Interviewer: The target is a WbqC-like protein from Pseudomonadaceae.

Target sequence: MTRTIAMMQPYLFPYLGYFQLIATADVFVLGDDLQYIRAGWVNRNRILCEGQPRLMTFAVKKDRFELPIMQRQLADSFFENDAPRLVNLLVHSYRKAPYFSEVMPLLERLIRFPQHNLALYAENALREICAYLQISTPILRGSNLTLSACTDKQERVINIAHTFSAGTFLNPIGGLELYDRERFARNGLQLRFFTMNPISYAQLKHEFVPNLSIIDVLMFNSVEQVQALLGNFSVSEGGAANDPCMDADIVPFSSQLAGE

Starting minibinder: MSEKIRKEVKKLFRELLPDGEVDDQGLVELVMQLRAQLREQGFTSVEIDRAISEVDFDDDSSGRDAEELRNAFRALKDVIYDLKR

Predicted structure:
Amino acid sequence: MTRTIAMMQPYLFPYLGYFQLIATADVFVLGDDLQYIRAGWVNRNRILCEGQPRLMTFAVKKDRFELPIMQRQLADSFFENDAPRLVNLLVHSYRKAPYFSEVMPLLERLIRFPQHNLALYAENALREICAYLQISTPILRGSNLTLSACTDKQERVINIAHTFSAGTFLNPIGGLELYDRERFARNGLQLRFFTMNPISYAQLKHEFVPNLSIIDVLMFNSVEQVQALLGNFSVSEGGAANDPCMDADIVPFSSQLAGE
Amino acid sequence: MSEKIRKEVKKLFRELLPDGEVDDQGLVELVMQLRAQLREQGFTSVEIDRAISEVDFDDDSSGRDAEELRNAFRALKDVIYDLKR
């Protein structure tokens, strides 16, 4: 078996598939050096509120659009104004969930983590959730990697893969159009595509609402149940995908995330 | 099953740990090798993750070699879980 590398932008409280991707990779690279996309999913996701999906957004300080995520900041008043509001929102949304008493202290600690740097703030949350789920995949910060100069995005992925002697690059299926399989093969790298399988679990007393943040998954499932769900995905060589990937994003498909 | 994989984690770690000092990059390589060899033996990702989290070598009270293994495995866990951030 060859080593598998996966890479994604650091997202705050992403969907289950993000953690499935981390758990199945041999090494996972956080793309903190990638451009922040304002309408993307770095700083927002959906939670369950009164039986409906509701957008939960972490306020990011206005700055130049071309800056990488690692040079972006949470809003200056985030911890005074937004953090208490977000905590209160989660309490109202999830206080009746079966795992609220176990999960809410973790979430509050993560939301109140005193780091204004957006990438480091998101990285802390991702790592703490991985630790909560006992995921042992090494997670590496992309900006810490020493890489040869790159001419394009595919060359960057290939160079990172070679740094780890990886034979497989695993990317969400929504990235199918971003990568040339033949180019990867010429560089000794098999391109594979990840798709989260449809899942359902008991949410409160209403019709199941899919495609929510990991927060919802943690609130309604034990650690053991979530660990079982981490294996519930499909891998392909590409071709006709039945379901577009919602988080294919070394280069964001903001239109794919709109189904959000 | 949990005791079997924990014994195997300890065995493989002893075999894979290089002589001399190991930096963070070497520990990342060691994690990748350890997890890959456990998968080759048929352990699931969940079993592997849990076993790495649970092992600590604290039960190994023999000599300086035991202390060195304990410290090295703690360093490996620090790389995985970023406990020194």

All structures and binding effects here are computed predictions, not laboratory results.

Is binding gained or reduced with A36V in the binder?

Designer: Sharply reduced, by prediction. A36, on helix 2, has no lasting contact with the target, yet with valine the binder has no reliable placement. A branched side chain may suit this helix poorly, but the contacts don't explain the loss. The starting design remains the incumbent.

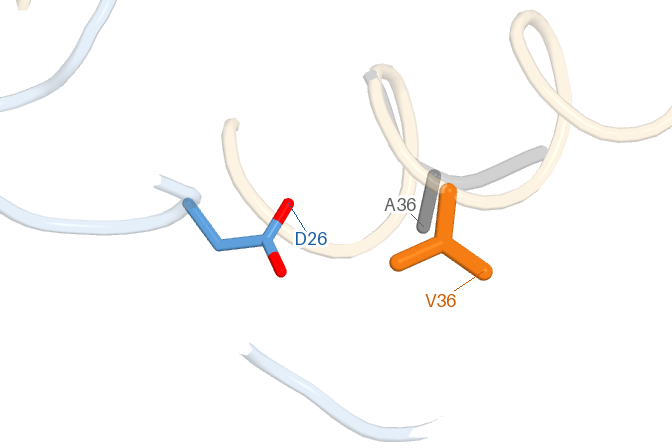
A36V overlaid on the earlier pose near target D26, with the old side chain gray, the new one orange and the target blue. Dashes in these pictures mark polar contacts in a single prediction; the text follows the consensus of the predictions, so the two can differ.

Interviewer: Assume E29D, M32W and R85H are introduced. Is binding predicted to drop?

Designer: Yes, steeply, and no convincing complex forms. In the incumbent, E29 makes a salt bridge with target R3, M32 rests against target R3, D26 and V27, and the terminal R85 meets target N124. Aspartate may be too short, or tryptophan too bulky, but the effects can't be separated. None is kept.

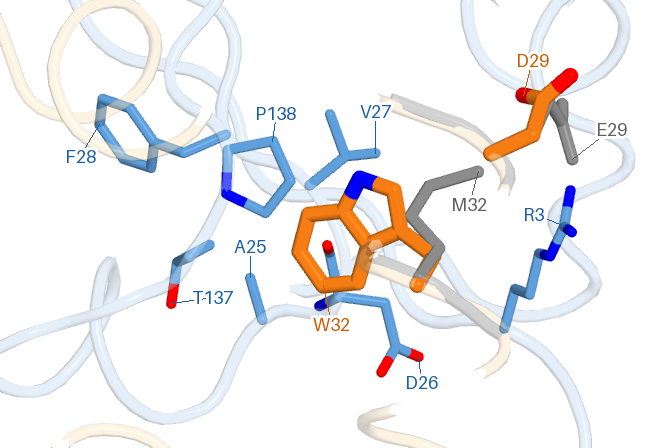
M32W and E29D overlaid on the earlier pose, with target residues including R3, D26 and V27.

Interviewer: Could you say whether S53A with F73Y is favourable for binding?

Designer: Yes, it's predicted to be favourable, and this variant becomes the incumbent. Position 53, on helix 3, grazes target Q134 before and after, while position 73, on helix 4, makes no stable target contact either way. Alanine's preference for helices might help, but these contacts offer no explanation.

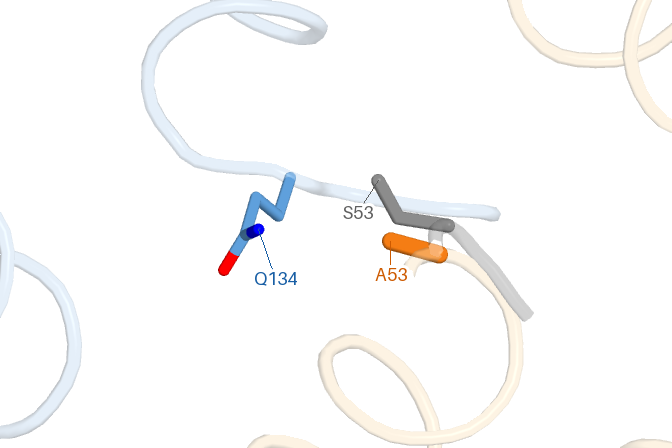
S53A beside target Q134.

Interviewer: Is binding gained or reduced with R35T and L83I?

Designer: Greatly reduced in the prediction, with no dependable binding position, so the incumbent stays. Its R35 reaches from helix 2 to hydrogen-bond with target S136, T137 and the backbone of A23 and A25. Threonine probably can't span that distance. However, the binder's L83 lies against target R127 and E128, so reshaping it may also matter.

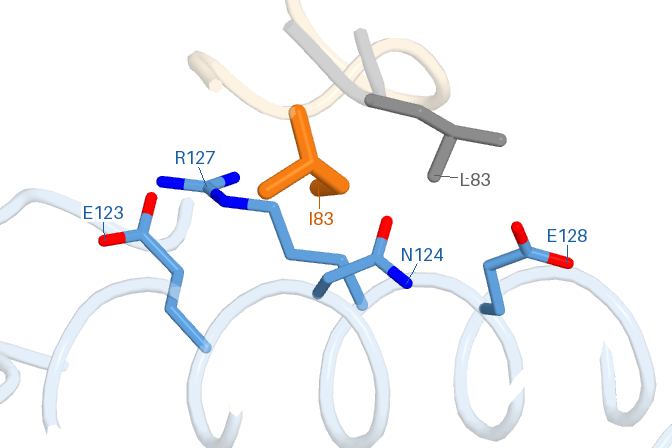
L83I overlaid on the earlier pose near target E123, N124, R127 and E128.

Interviewer: Suppose R35W, R39E and Y81A go in. Is binding predicted to drop?

Designer: Yes, heavily. The variant finds no clear placement and is set aside. Tryptophan is unlikely to reproduce R35's hydrogen bonds. R39 forms a salt bridge with target D26, which glutamate would tend to repel, and alanine removes the ring that Y81 lays against target A131. Any of these could contribute.

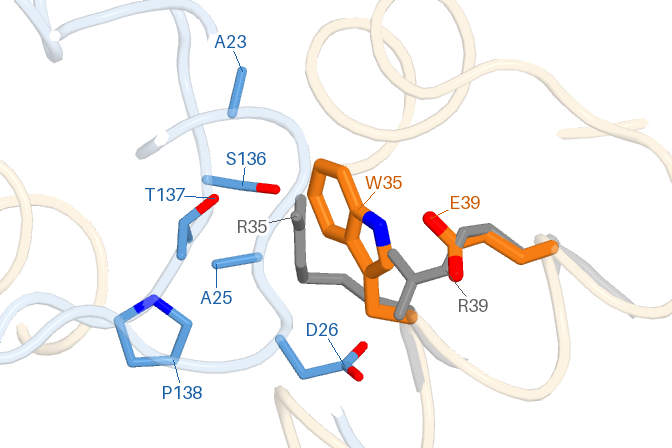
R35W and R39E overlaid on the earlier pose, with target residues including A25, D26 and S136.

Interviewer: Is D49N a favourable edit?

Designer: No, it's predicted to be unfavourable, and the incumbent holds. D49, on helix 3, hydrogen-bonds to target S136 and sits against Q134 and I135. Asparagine keeps the S136 bonds and adds one to the target's A23 backbone, but leaves Q134. Elsewhere, binder V28, M32 and V46 lose contact with target L140, D26 and Q227, respectively. Those losses may outweigh the new bond.

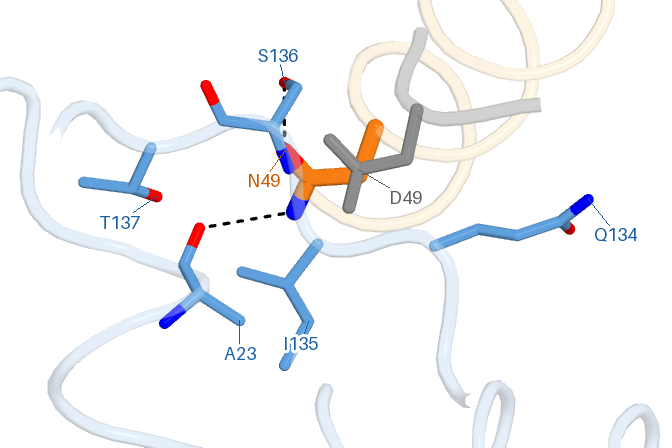
D49N among target A23, Q134, I135, S136 and T137.

Interviewer: With E29W and R85W, is binding gained or reduced?

Designer: Predicted binding is much reduced, so neither is kept. W29 lies against target T163 and F164, giving up the salt bridge to R3. Where R85 only brushes the target, W85 contacts target L140 and makes a backbone hydrogen bond to R141. The added aromatic contacts may not repay the lost charge pair, though neither edit is isolated.

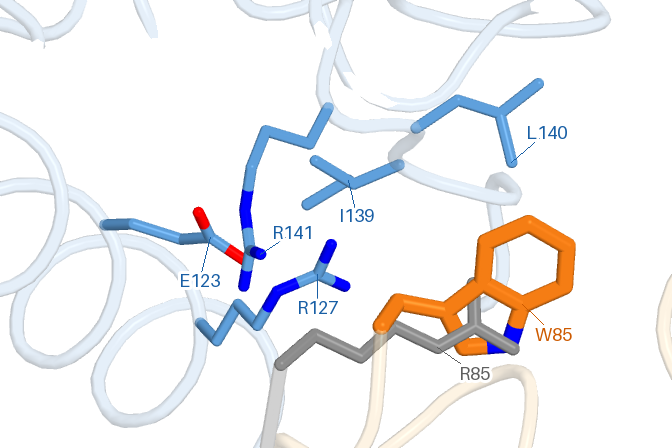
R85W with target residues including R127, L140 and R141.

Interviewer: Assume Q33W, R50Y and R85N are introduced. Is binding expected to fall?

Designer: Yes, a long way, with no trustworthy arrangement of the complex. The incumbent stays. Its Q33 only skims target R3, and its R85 is similarly peripheral, but R50 on helix 3 hydrogen-bonds to target Q227. Losing that bond is one plausible cause, and crowding by the new rings is another.

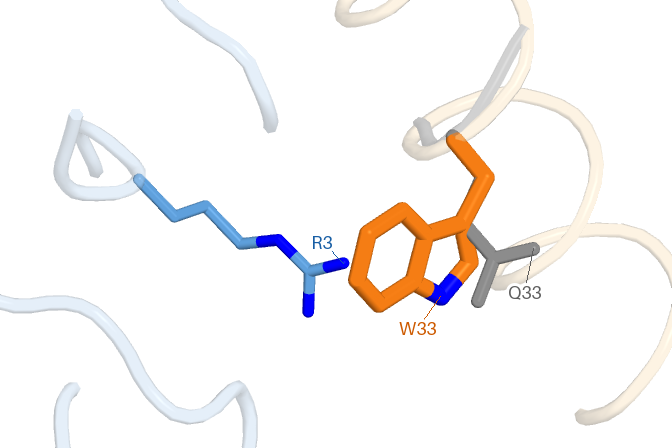
Q33W overlaid on the earlier pose beside target R3.

Interviewer: Would R50Q, I80S and R85I together be favourable?

Designer: No, they're predicted to be very unfavourable, leaving the binder without a settled position, and all are dropped. Glutamine may not reach target Q227 as R50 does. I80, on helix 4, leans on target S136, and serine offers much less nonpolar surface. R85 has little contact to lose, but its edit can't be excluded as a cause.

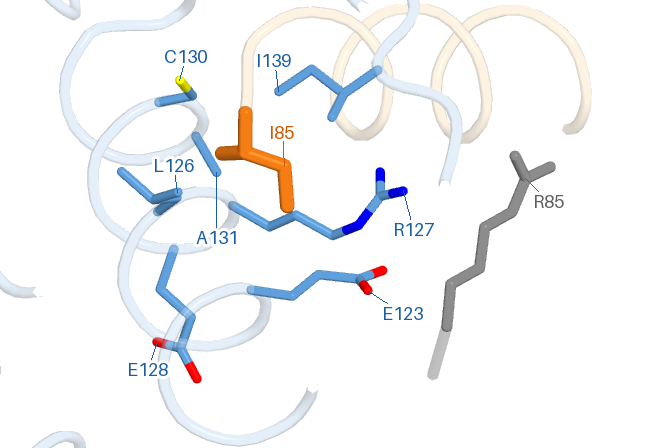
R85I overlaid on the earlier pose, with target residues including R127, A131 and I139.

Interviewer: Is binding gained or reduced with D82G?

Designer: Gained, by prediction, making this the incumbent. Position 82, in the binder's tail, only grazes target R127 with either residue, and binder L83 stops resting against R127. The contacts don't account for the gain, although glycine may let the tail adopt a more comfortable shape.

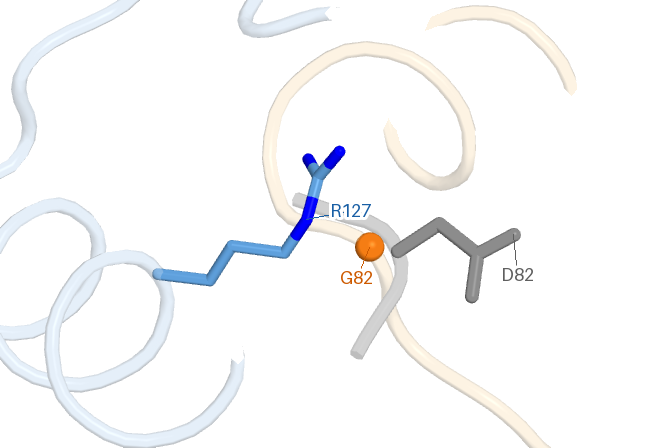
D82G beside target R127.

Interviewer: Suppose Q25A, V31S and R50A are made. Is binding predicted to drop?

Designer: Yes, severely, and no reliable complex emerges, so the incumbent stands. Its Q25 has no persistent target contact, but V31 sits against target P138 and R50 bonds to target Q227. Serine is less suited to a nonpolar proline ring, and alanine's side chain can't hydrogen-bond, but this variant doesn't show which edit matters.

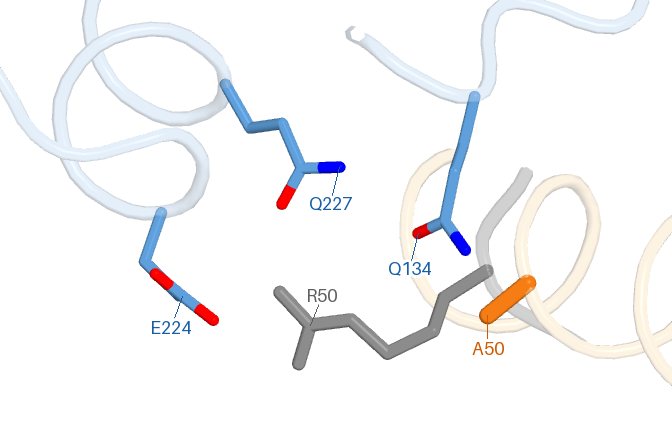
R50A with target Q134, E224 and Q227.

Interviewer: Could you say whether L16M with R50A is favourable?

Designer: No, it's strongly unfavourable in the prediction and isn't carried forward. Position 16, on helix 1, has no regular target contact with either residue. A50 loses the hydrogen bond to target Q227 and merely brushes Q134. That strengthens the case for arginine, though methionine could also disturb the binder's own fold.

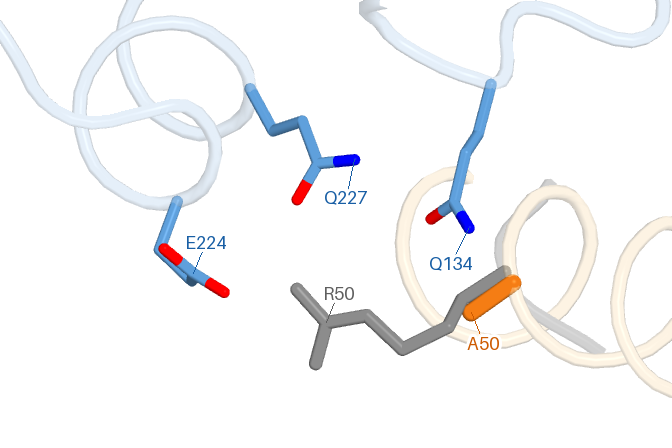
R50A near target Q134, E224 and Q227.

Interviewer: On the present incumbent, is binding gained or reduced with D49N?

Designer: Greatly reduced, as computed, so aspartate stays. Asparagine again adds a bond to the target's A23 backbone and leaves Q134. Binder M32 picks up target F164 but loses D26, and binder V46 loses target Q227. Swapping a charge for a similarly sized amide seems to shift contacts well beyond the edit.

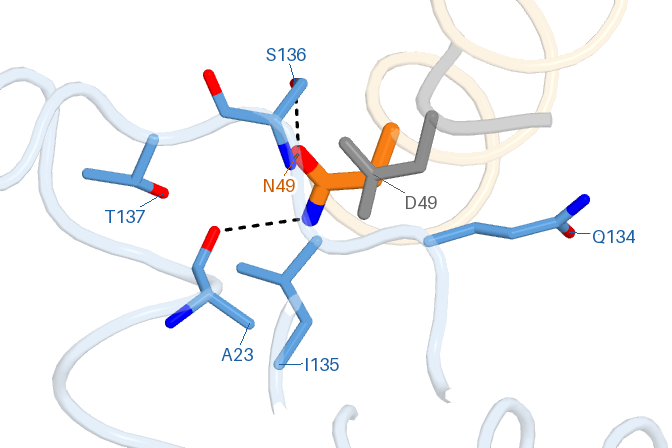
D49N with target A23, Q134, I135, S136 and T137.

Interviewer: Assume D19P, V31S and D49N are introduced together. Is binding predicted to drop?

Designer: No, it's predicted to rise, and all three pass into the incumbent. Loop position 19 has no stable target contact before or after, and S31 only skims target P138, where valine sits snugly. N49 bonds to target A23 and S136 as it does alone, and now also bonds to S136 through its own backbone.

Binder V28 and M32 gain contact with target F164, while V28 leaves target P138. Binder R35 gains a salt bridge with target D26, giving up its bond to A23 and its contact with S136. Helix 2 may settle differently in a way that accommodates asparagine, but no single edit can take the credit.

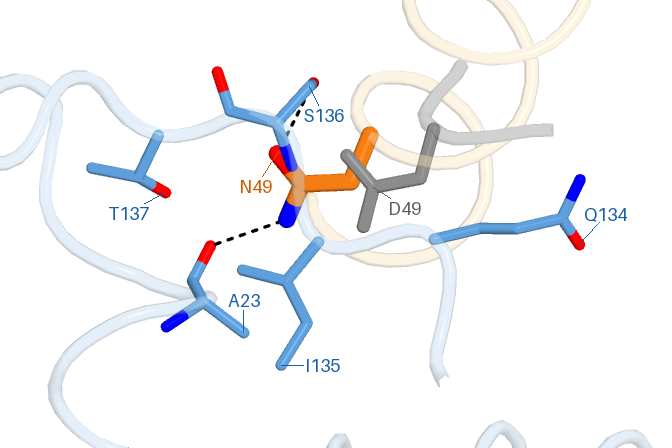
D49N beside target A23, Q134, I135, S136 and T137.

Interviewer: Is M32L with R35L a favourable change?

Designer: No, it's predicted to be highly unfavourable, with no credible placement, and the incumbent stays. Its M32 fits against target R3, D26, V27 and F164, a surface that branched leucine may follow less well. Leucine also can't supply R35's salt bridge to target D26 or its hydrogen bonds to A25 and T137. Either edit could be responsible.

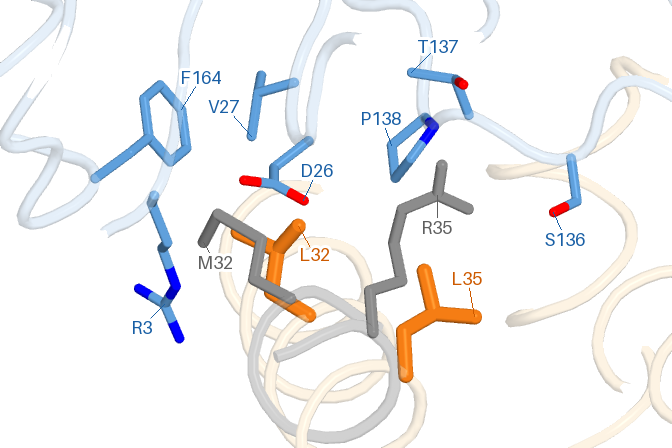
M32L and R35L overlaid on the earlier pose, with target residues including R3, D26, T137 and F164.

Interviewer: Which design is best overall?

Designer: The one carrying D19P, V31S, D49N, S53A, F73Y and D82G. It's predicted to bind far better than the start, with a confidently modelled interface.

Final sequence: MSEKIRKEVKKLFRELLPPGEVDDQGLVELSMQLRAQLREQGFTSVEINRAIAEVDFDDDSSGRDAEELRNAYRALKDVIYGLKR

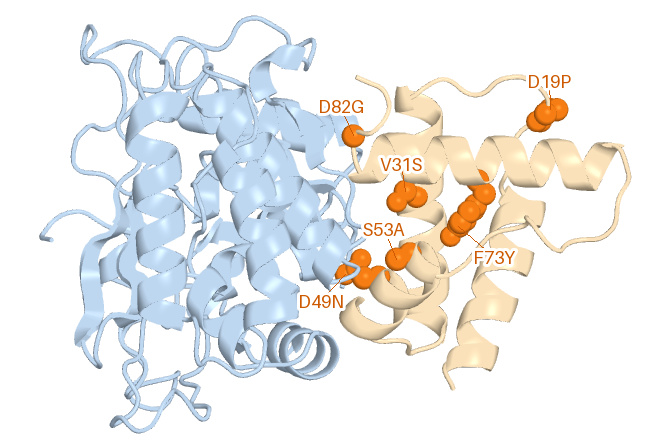
The whole final complex, with the target pale blue, the binder pale orange and side chains that differ from the start as orange spheres.

Interviewer: What does this target want from a binder?

Designer: The predictions favour long, charged side chains alongside nonpolar ones on helix 2. Binder E29 pairs with target R3, while binder R35 and R39 pair with target D26, R35 also donating hydrogen bonds. The binder's V28 and flexible M32 cover the target's V27, L140 and F164.

On helix 3, they favour a short polar residue at 49 for target S136 and arginine at 50 for target Q227, supported by nonpolar V46, I52 and A53. On helix 4, bulky I80 and Y81 meet target S136 and A131, and glycine is preferred to aspartate just beyond, at 82.

They argue against valine at binder position 36 and against replacing E29, M32, R35 or R50, although those replacements all come with other edits. Asparagine at 49 is favoured only alongside P19 and S31, so that combination is best kept together.